# Variants of a minibinder against a GNAT family acetyltransferase

The target was a GNAT family acetyltransferase from Micrococcales.

Target sequence: MAQHAISLSGPLVRLDPSTEDDAPSLWELTDEDLWAGMPSSWPASVDEFTARLRVVIADPGRMAFTVRDTATGEPVGSTTFYDFVPSQRRIEIGSTWYGRQFWGGRTNPATKLLLLTHAFEELHVNRVGLRCDVRNTRSARAIQRLGARPEGILRSHRIAADGTVSDTAYFGITTTEWPDVRAQLEERLLGHEGSRSPR

Starting binder sequence: MGKVYSRIVQLAGVEGKEGEVKRLIRNILREHPDREQVLESLIYTIRIAIGYAKDEKFKRELRELLREAERLLREVRRRS

This is the structural model for those sequences.
């Protein structure tokens, strides 16, 4: 059962509150290579994936979304709002992943446009934070391509899934930057209609 | 305390959780009626909750709580 009721809709993707019923479809999208960028080990089974999703759904510090393709209605990935601190007007976006067939296309920019629009324009935050393991160069490039600015590296920030101590790269988008970021994302999504499959 | 504001936002659009949202807001007003930063955060939170609420009676109740929080904040600022 979903623990939040935020749904976000756009022309390419829809973000719905995650439920346990999403677990089989989301599990089918995963593989070891996809999961190498995640801070946790790849689940050993759909049952383990479902148990972890249940924990995420129940966490009052997280608002997890299943990302769906609007044309097919099928799940294509997951993303999360977390660490919402209303007294400081900040929020984080993270735990974002998509089936590998959706990498390099419009899925991530479309998803982030919906989340960022909601954060800045409905939640009225001053800042959205994003982070990744410094070794996850794909995530770092995707984050910077949104227009997020690097803010530093937290050394020895966490223990990675392989047991090694890892550093975390932090990025942010502020309210004053949001109009330019939005325009850039909108241009990427609209401009690609004429080019068909930009990479 | 920071988690309670997030919980209010999360539950405000969830059917059947209206009573819990109101209780959380009332607890903050009862426990911290003279704390400026608490009232400011609560006012912001209630405004967001009104935007998520789906039931018209519940929206009206949230607006009443918002007015109460705003009144308390004005009283706190007048004293300082």
């Amino acid at each position: 059962m979903a623990q939040h009721a935020i749904s976000l809709s756009g022309p390419l993707v829809r973000l719905d509150p995650s439920t346990e019923d999403d677990a089989p479809s989301l599990w089918e999208l995963t593989d070891e290579d996809l999961w190498a960028g995640m801070p946790s080990s790849w689940p050993a089974s759909v049952d383990e994936f479902t148990a972890r999703l249940r924990v995420v759904i129940a966490d009052p510090g997280r608002m997890a979304f299943t990302v769906r393709d609007t044309a097919t209605g099928e799940p294509v990935g997951s993303t999360t709002f977390y660490d919402f601190v209303p007294s400081q007007r900040r929020i984080e976006i993270g735990s974002t992943w998509y089936g590998r067939q959706f990498w390099g296309g419009r899925t991530n920019p479309a998803t982030k446009l919906l989340l960022l629009t909601h954060a800045f324009e409905e939640l009225h935050v001053n800042r959205v934070g994003l982070r990744c393991d410094v070794r996850n160069t794909r995530s770092a490039r995707a984050i910077q391509r949104l227009g997020a600015r690097p803010e530093g590296i937290l050394r020895s920030h966490r223990i990675a899934a392989d047991g090694t101590v890892s550093d975390t790269a932090y990025f942010g988008i502020t309210t004053t930057e949001w109009p330019d970021v939005r325009a850039q994302l909108e241009e990427r999504l609209l401009g690609h209609e004429g080019s068909r499959s930009p990479r | 305390m920071g988690k309670v504001y997030s919980r209010i936002v999360q539950l405000a659009g969830v059917e059947g959780k209206e009573g819990e949202v109101k209780r959380l807001i009332r607890n903050i007003l009862r426990e911290h009626p003279d704390r400026e930063q608490v009232l400011e955060s609560l006012i912001y939170t209630i405004r967001i909750a009104i935007g998520y609420a789906k039931d018209e009676k519940f929206k009206r109740e949230l607006r009443e709580l918002l007015r109460e929080a705003e009144r308390l904040l004005r009283e706190v600022r007048r004293r300082s």

All structures and binding outcomes below were computed predictions, not measurements.

## 1. G13→V and Y44→M

The prediction for G13→V with Y44→M was weaker binding than in the starting design, which served as the first reference. The binder's loop residue G13 had only grazed target A5. Its Y44, on helix 3, had rested against target F84, P86, R89 and L123 and hydrogen-bonded to the L123 backbone.

The variant could not be placed reliably on the target. Methionine lacks the ring and hydroxyl behind those contacts, making Y44→M the likelier cause, although the edits were not separated. Neither was kept.

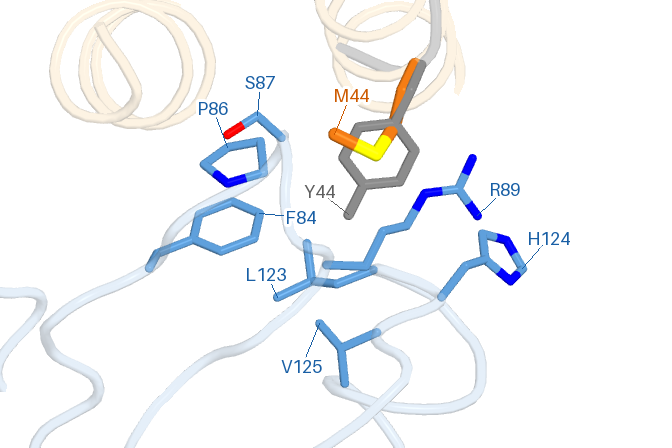
Y44→M, with the variant laid onto the reference pose, showing the old side chain in gray, the new one in orange and target residues including F84, P86, R89 and L123 in blue. Dashes in these pictures mark polar contacts in a single prediction; the discussion ignores those that don't recur across predictions.

## 2. Q10→D

With Q10→D in the binder, affinity for the target was predicted to fall. Q10, on helix 1, had lain against target P60 and M63 and formed a hydrogen bond to the P60 backbone. Aspartate is shorter and cannot donate a hydrogen bond to a backbone carbonyl, which may explain why no dependable binding pose emerged. The reference kept Q10.

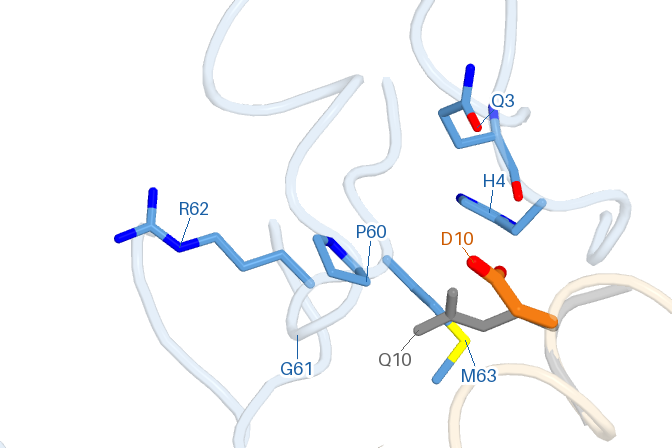
Q10→D, overlaid on the reference pose, with target residues including P60, G61, R62 and M63.

## 3. V14→I

Following V14→I, the complex showed essentially unchanged predicted binding. Valine and isoleucine at this binder loop position both leaned on target H4, and binder R7 gained a hydrogen bond to target Q3. The site appeared to accept either branched hydrophobic residue, and the new hydrogen bond brought no evident benefit. The edit was not carried forward.

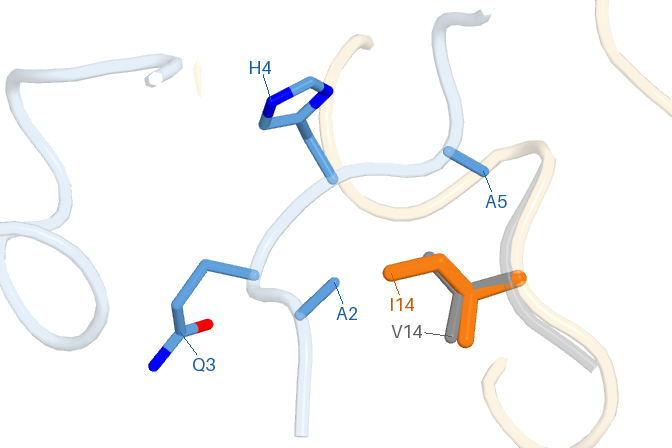
V14→I beside target A2, Q3, H4 and A5.

## 4. I48→Y

Predicted affinity for the target after I48→Y was reduced. I48, on binder helix 3, had made a hydrophobic contact with target L123, whereas the variant's position on the target was uncertain. A long aromatic side chain with a polar tip probably fitted poorly where the compact isoleucine had sat. The reference was retained.

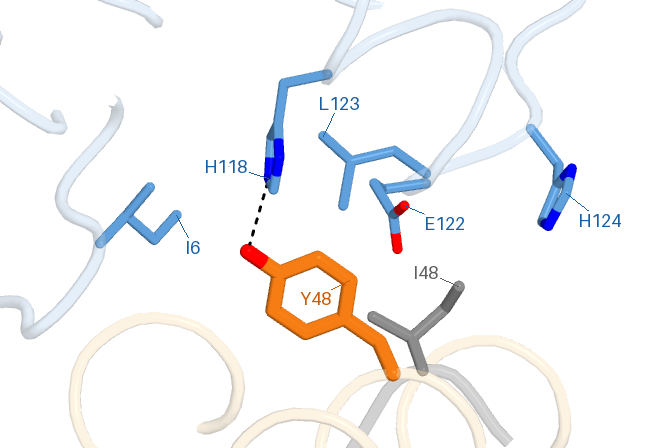
I48→Y with target I6, H118, E122, L123 and H124.

## 5. E56→K and V76→I

Predicted binding after E56→K and V76→I remained comparable to that of the reference. Both positions lay on binder helix 4, and neither engaged the target consistently before or after editing. A charge reversal and a conservative hydrophobic swap thus seemed to be tolerated together away from the interface. Neither was adopted.

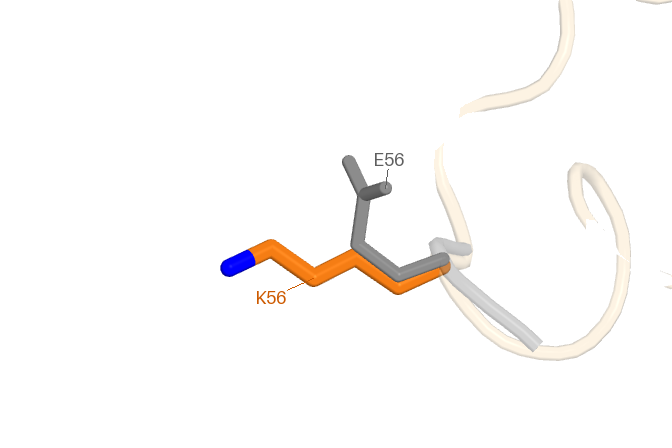
E56→K, with no target residue near enough to be drawn.

## 6. Y5→L

For Y5→L, the prediction was a large gain in binding. Leucine at this helix 1 position preserved the contact that tyrosine had made with target P86, and the neighbouring binder residue S6 now reached P86 as well.

A smaller, wholly nonpolar side chain may have let the helix settle more closely against the proline ring, although so modest a change in contacts did not fully explain the size of the gain. This variant became the reference.

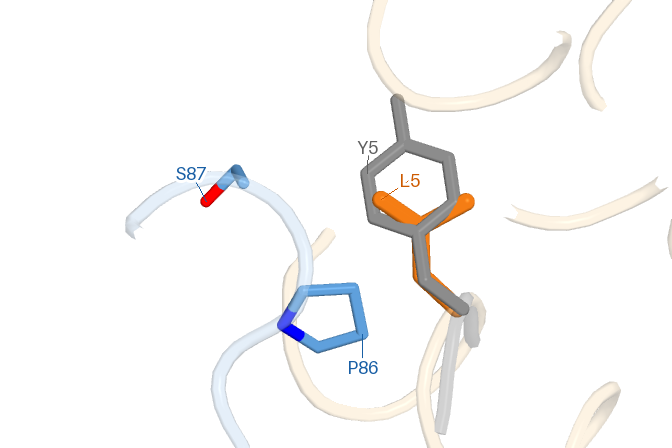
Y5→L beside target P86 and S87.

## 7. L11→H and K54→V

When the binder carried L11→H and K54→V, its predicted affinity fell sharply. Position 11, on helix 1, only brushed target Q3 as either leucine or histidine. The loop residue K54 had made a marginal contact with target A5 that valine did not sustain. Elsewhere, binder S6 lost its contact with target F84.

The edits may have disturbed the seating of helix 1 indirectly, but their own slight contacts did not account for the result, and neither could be singled out. Both were discarded.

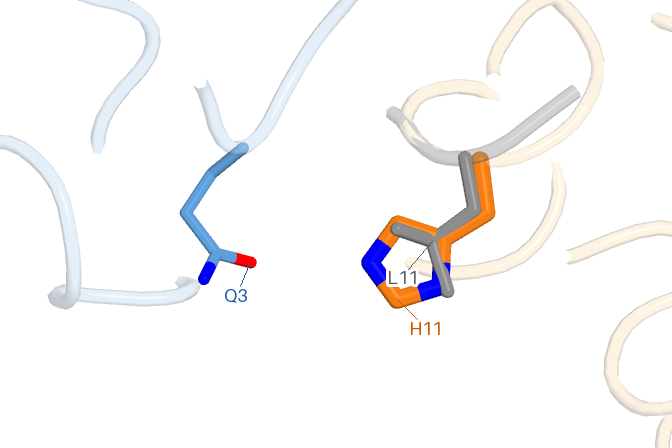
L11→H near target Q3.

## 8. Y52→N

Following Y52→N, the complex showed severely impaired predicted binding. In the reference, Y52 on binder helix 3 lay against target I6 and H118 and hydrogen-bonded to H118. The variant gave no trustworthy pose. Asparagine can form hydrogen bonds, but it was probably too short to reach the histidine and offered little surface to replace the ring. The reference kept Y52.

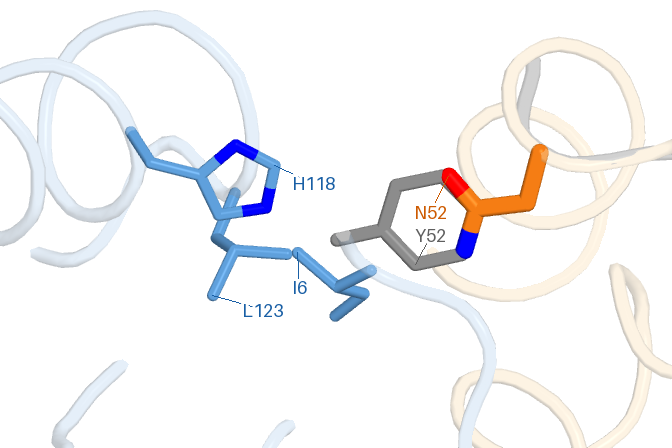
Y52→N with target I6, H118 and L123.

## 9. G2→E and Y52→T

Computed affinity after G2→E and Y52→T was greatly reduced. G2, at the start of binder helix 1, had only skimmed target F84 and P86, while Y52 had engaged target I6 and H118. No bound arrangement was modelled with confidence.

Given variant 8, replacing the tyrosine with another short polar residue could have been enough to cause the loss, so the effect of glutamate at position 2 remained unknown. Neither edit was kept.

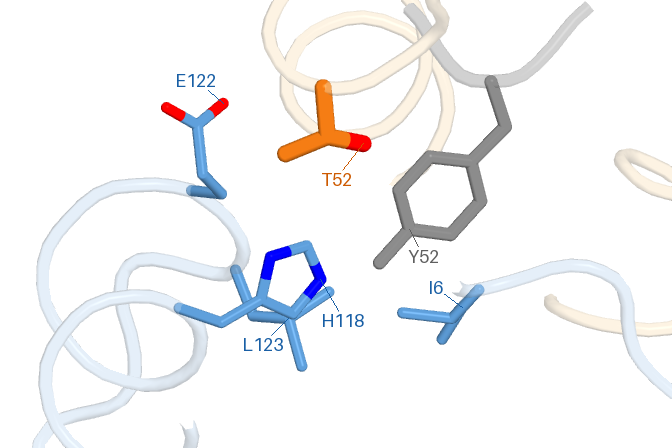
Y52→T, superimposed on the reference pose, with target I6, H118, E122 and L123.

## 10. I48→W and Y52→Q

Predicted binding after I48→W and Y52→Q deteriorated markedly. These residues sat one turn apart on binder helix 3, where I48 had met target L123 and Y52 had met target I6 and H118. The variant could not be positioned reliably.

Tryptophan may have crowded L123, while glutamine removed the aromatic surface at position 52. Both readings agreed with variants 4 and 8, but the share of each edit was unresolved. The reference stood.

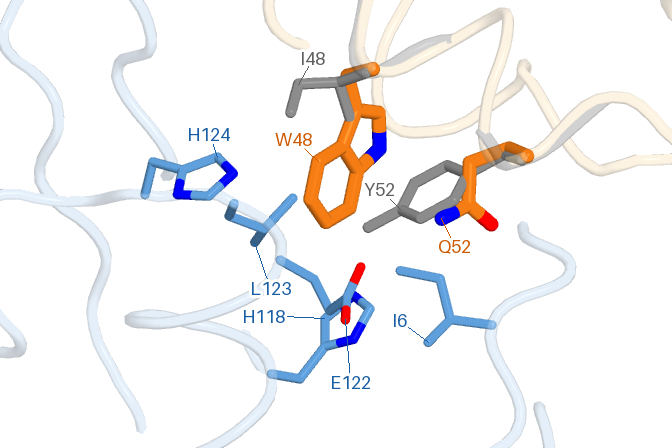
I48→W and Y52→Q, laid onto the reference pose, with target residues including I6, H118 and L123.

## 11. S6→A and L24→M

The prediction for S6→A with L24→M was stronger binding. Alanine at position 6 of binder helix 1 touched target F84 and P86, as serine had. Position 24, on helix 2, had no persistent target contact in either form.

Alanine favors helices and plausibly suited these nonpolar rings better than a serine hydroxyl did. An effect of M24 on the binder's own fold could not be excluded, however. Both edits joined L5 in the new reference.

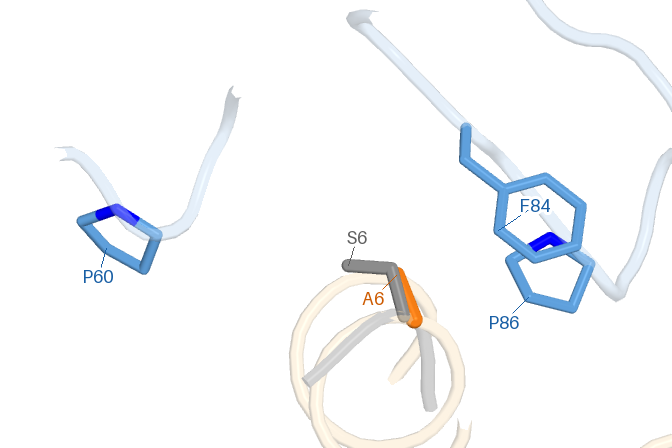
S6→A with target P60, F84 and P86.

## 12. G2→L

With G2→L in the binder, affinity was predicted to drop. Glycine at this helix 1 position had lightly touched target F84 and P86, whereas leucine held no stable contact with the target. The added hydrophobic bulk apparently found nowhere to settle beside these residues. The edit was not retained.

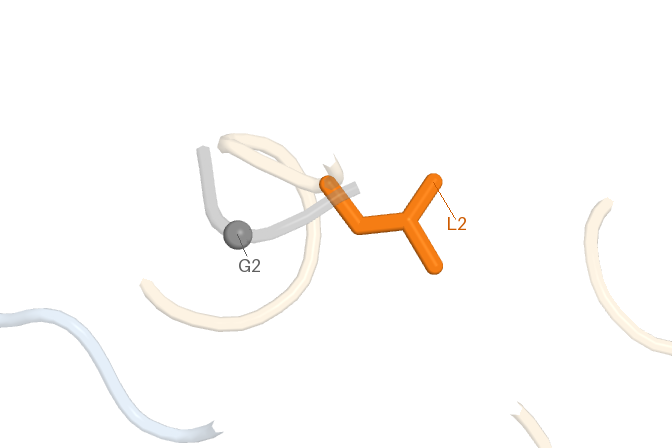
G2→L, with no target residue within drawing distance.

## 13. L5→Y and S41→D

Following L5→Y and S41→D, the complex showed about the same predicted binding as the reference. The restored tyrosine on binder helix 1 still met target P86. On helix 3, D41 kept the serine's contact with target S87 and added a salt bridge to target R89, while binder Y44 ceased to pack against target L123.

Because leucine had been far better than tyrosine in variant 6, the salt bridge may have offset a penalty at position 5. S41→D was not examined alone, so this remained an inference. The reference was unchanged.

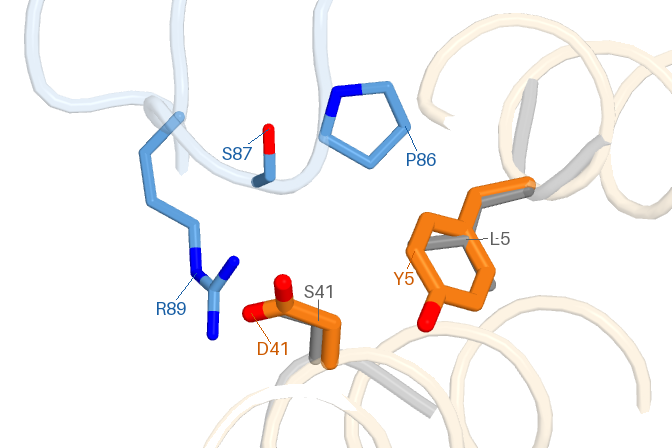
S41→D and L5→Y with target P86, S87 and R89.

## 14. Y44→A and Y52→E

Expected affinity after Y44→A and Y52→E was much lower. On binder helix 3, Y44 had spanned target F84, P86, R89 and L123, and Y52 had covered target I6, H118 and L123. The edits removed both rings, along with the hydroxyls suited to bonding with the L123 backbone and H118, and left no credible pose. Neither a methyl group nor a carboxylate was likely to replace that packing, although their separate costs were unknown. Both edits were dropped.

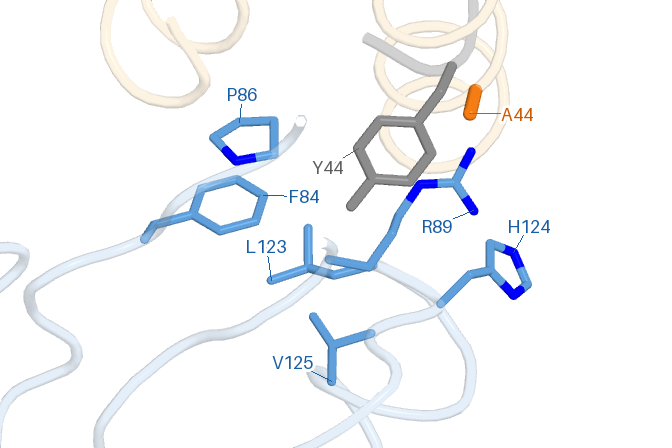
Y44→A, overlaid on the reference pose, with target residues including F84, P86, R89 and L123.

## 15. G2→D

Predicted binding of the target after G2→D improved. Where glycine had made only glancing contact from the start of binder helix 1, aspartate nestled against target V85, P86 and S87 and hydrogen-bonded to both the backbone and the side chain of S87. Binder Y44 lost its packing against target L123 but kept the backbone hydrogen bond.

A short carboxylate can accept hydrogen bonds from a backbone amide and a serine hydroxyl, which probably explained why aspartate helped where leucine had not. This variant became the reference.

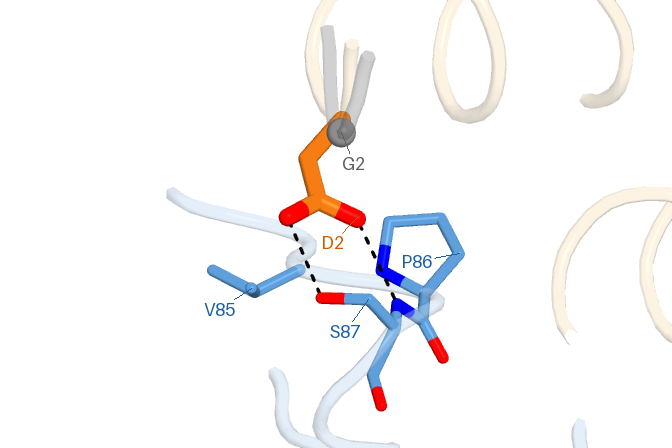
G2→D beside target V85, P86 and S87.

## The best design and the target's preferences

Variant 15 was the best overall. It carried G2→D, Y5→L, S6→A and L24→M, had a confidently modelled interface and was predicted to bind far better than the starting design.

Final binder sequence: MDKVLARIVQLAGVEGKEGEVKRMIRNILREHPDREQVLESLIYTIRIAIGYAKDEKFKRELRELLREAERLLREVRRRS

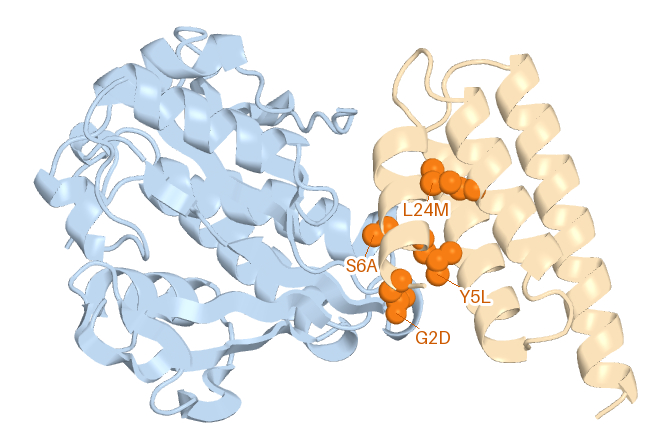
The final complex, with the target in pale blue, the binder in pale orange and the side chains that differ from the start as orange spheres.

On binder helix 1, the predictions favored a short hydrogen-bond acceptor, D2, facing target S87, and leucine over tyrosine at position 5 against target P86. A small nonpolar A6 against target F84 and P86 was also favored, though only examined together with M24. Q10, able to donate a hydrogen bond to the target P60 backbone, was preferred to aspartate. Binder R7 and V9 touched target P60 and F84, respectively, but were never varied.

On helix 3, the predictions favored a compact hydrophobic I48 against target L123, flanked by tyrosines that supplied both packing and hydrogen bonds. Y52 served target I6 and H118, while Y44 bridged target F84, P86, R89 and the L123 backbone, although its importance was inferred only from paired edits. An aspartate at binder position 41, near target R89, remained a possible benefit, and loop position 14 accepted valine or isoleucine.

The predictions argued against replacing either helix 3 tyrosine with a nonaromatic residue, placing a large aromatic at position 48, putting aspartate at position 10 or leucine at position 2, and combining L11→H with K54→V.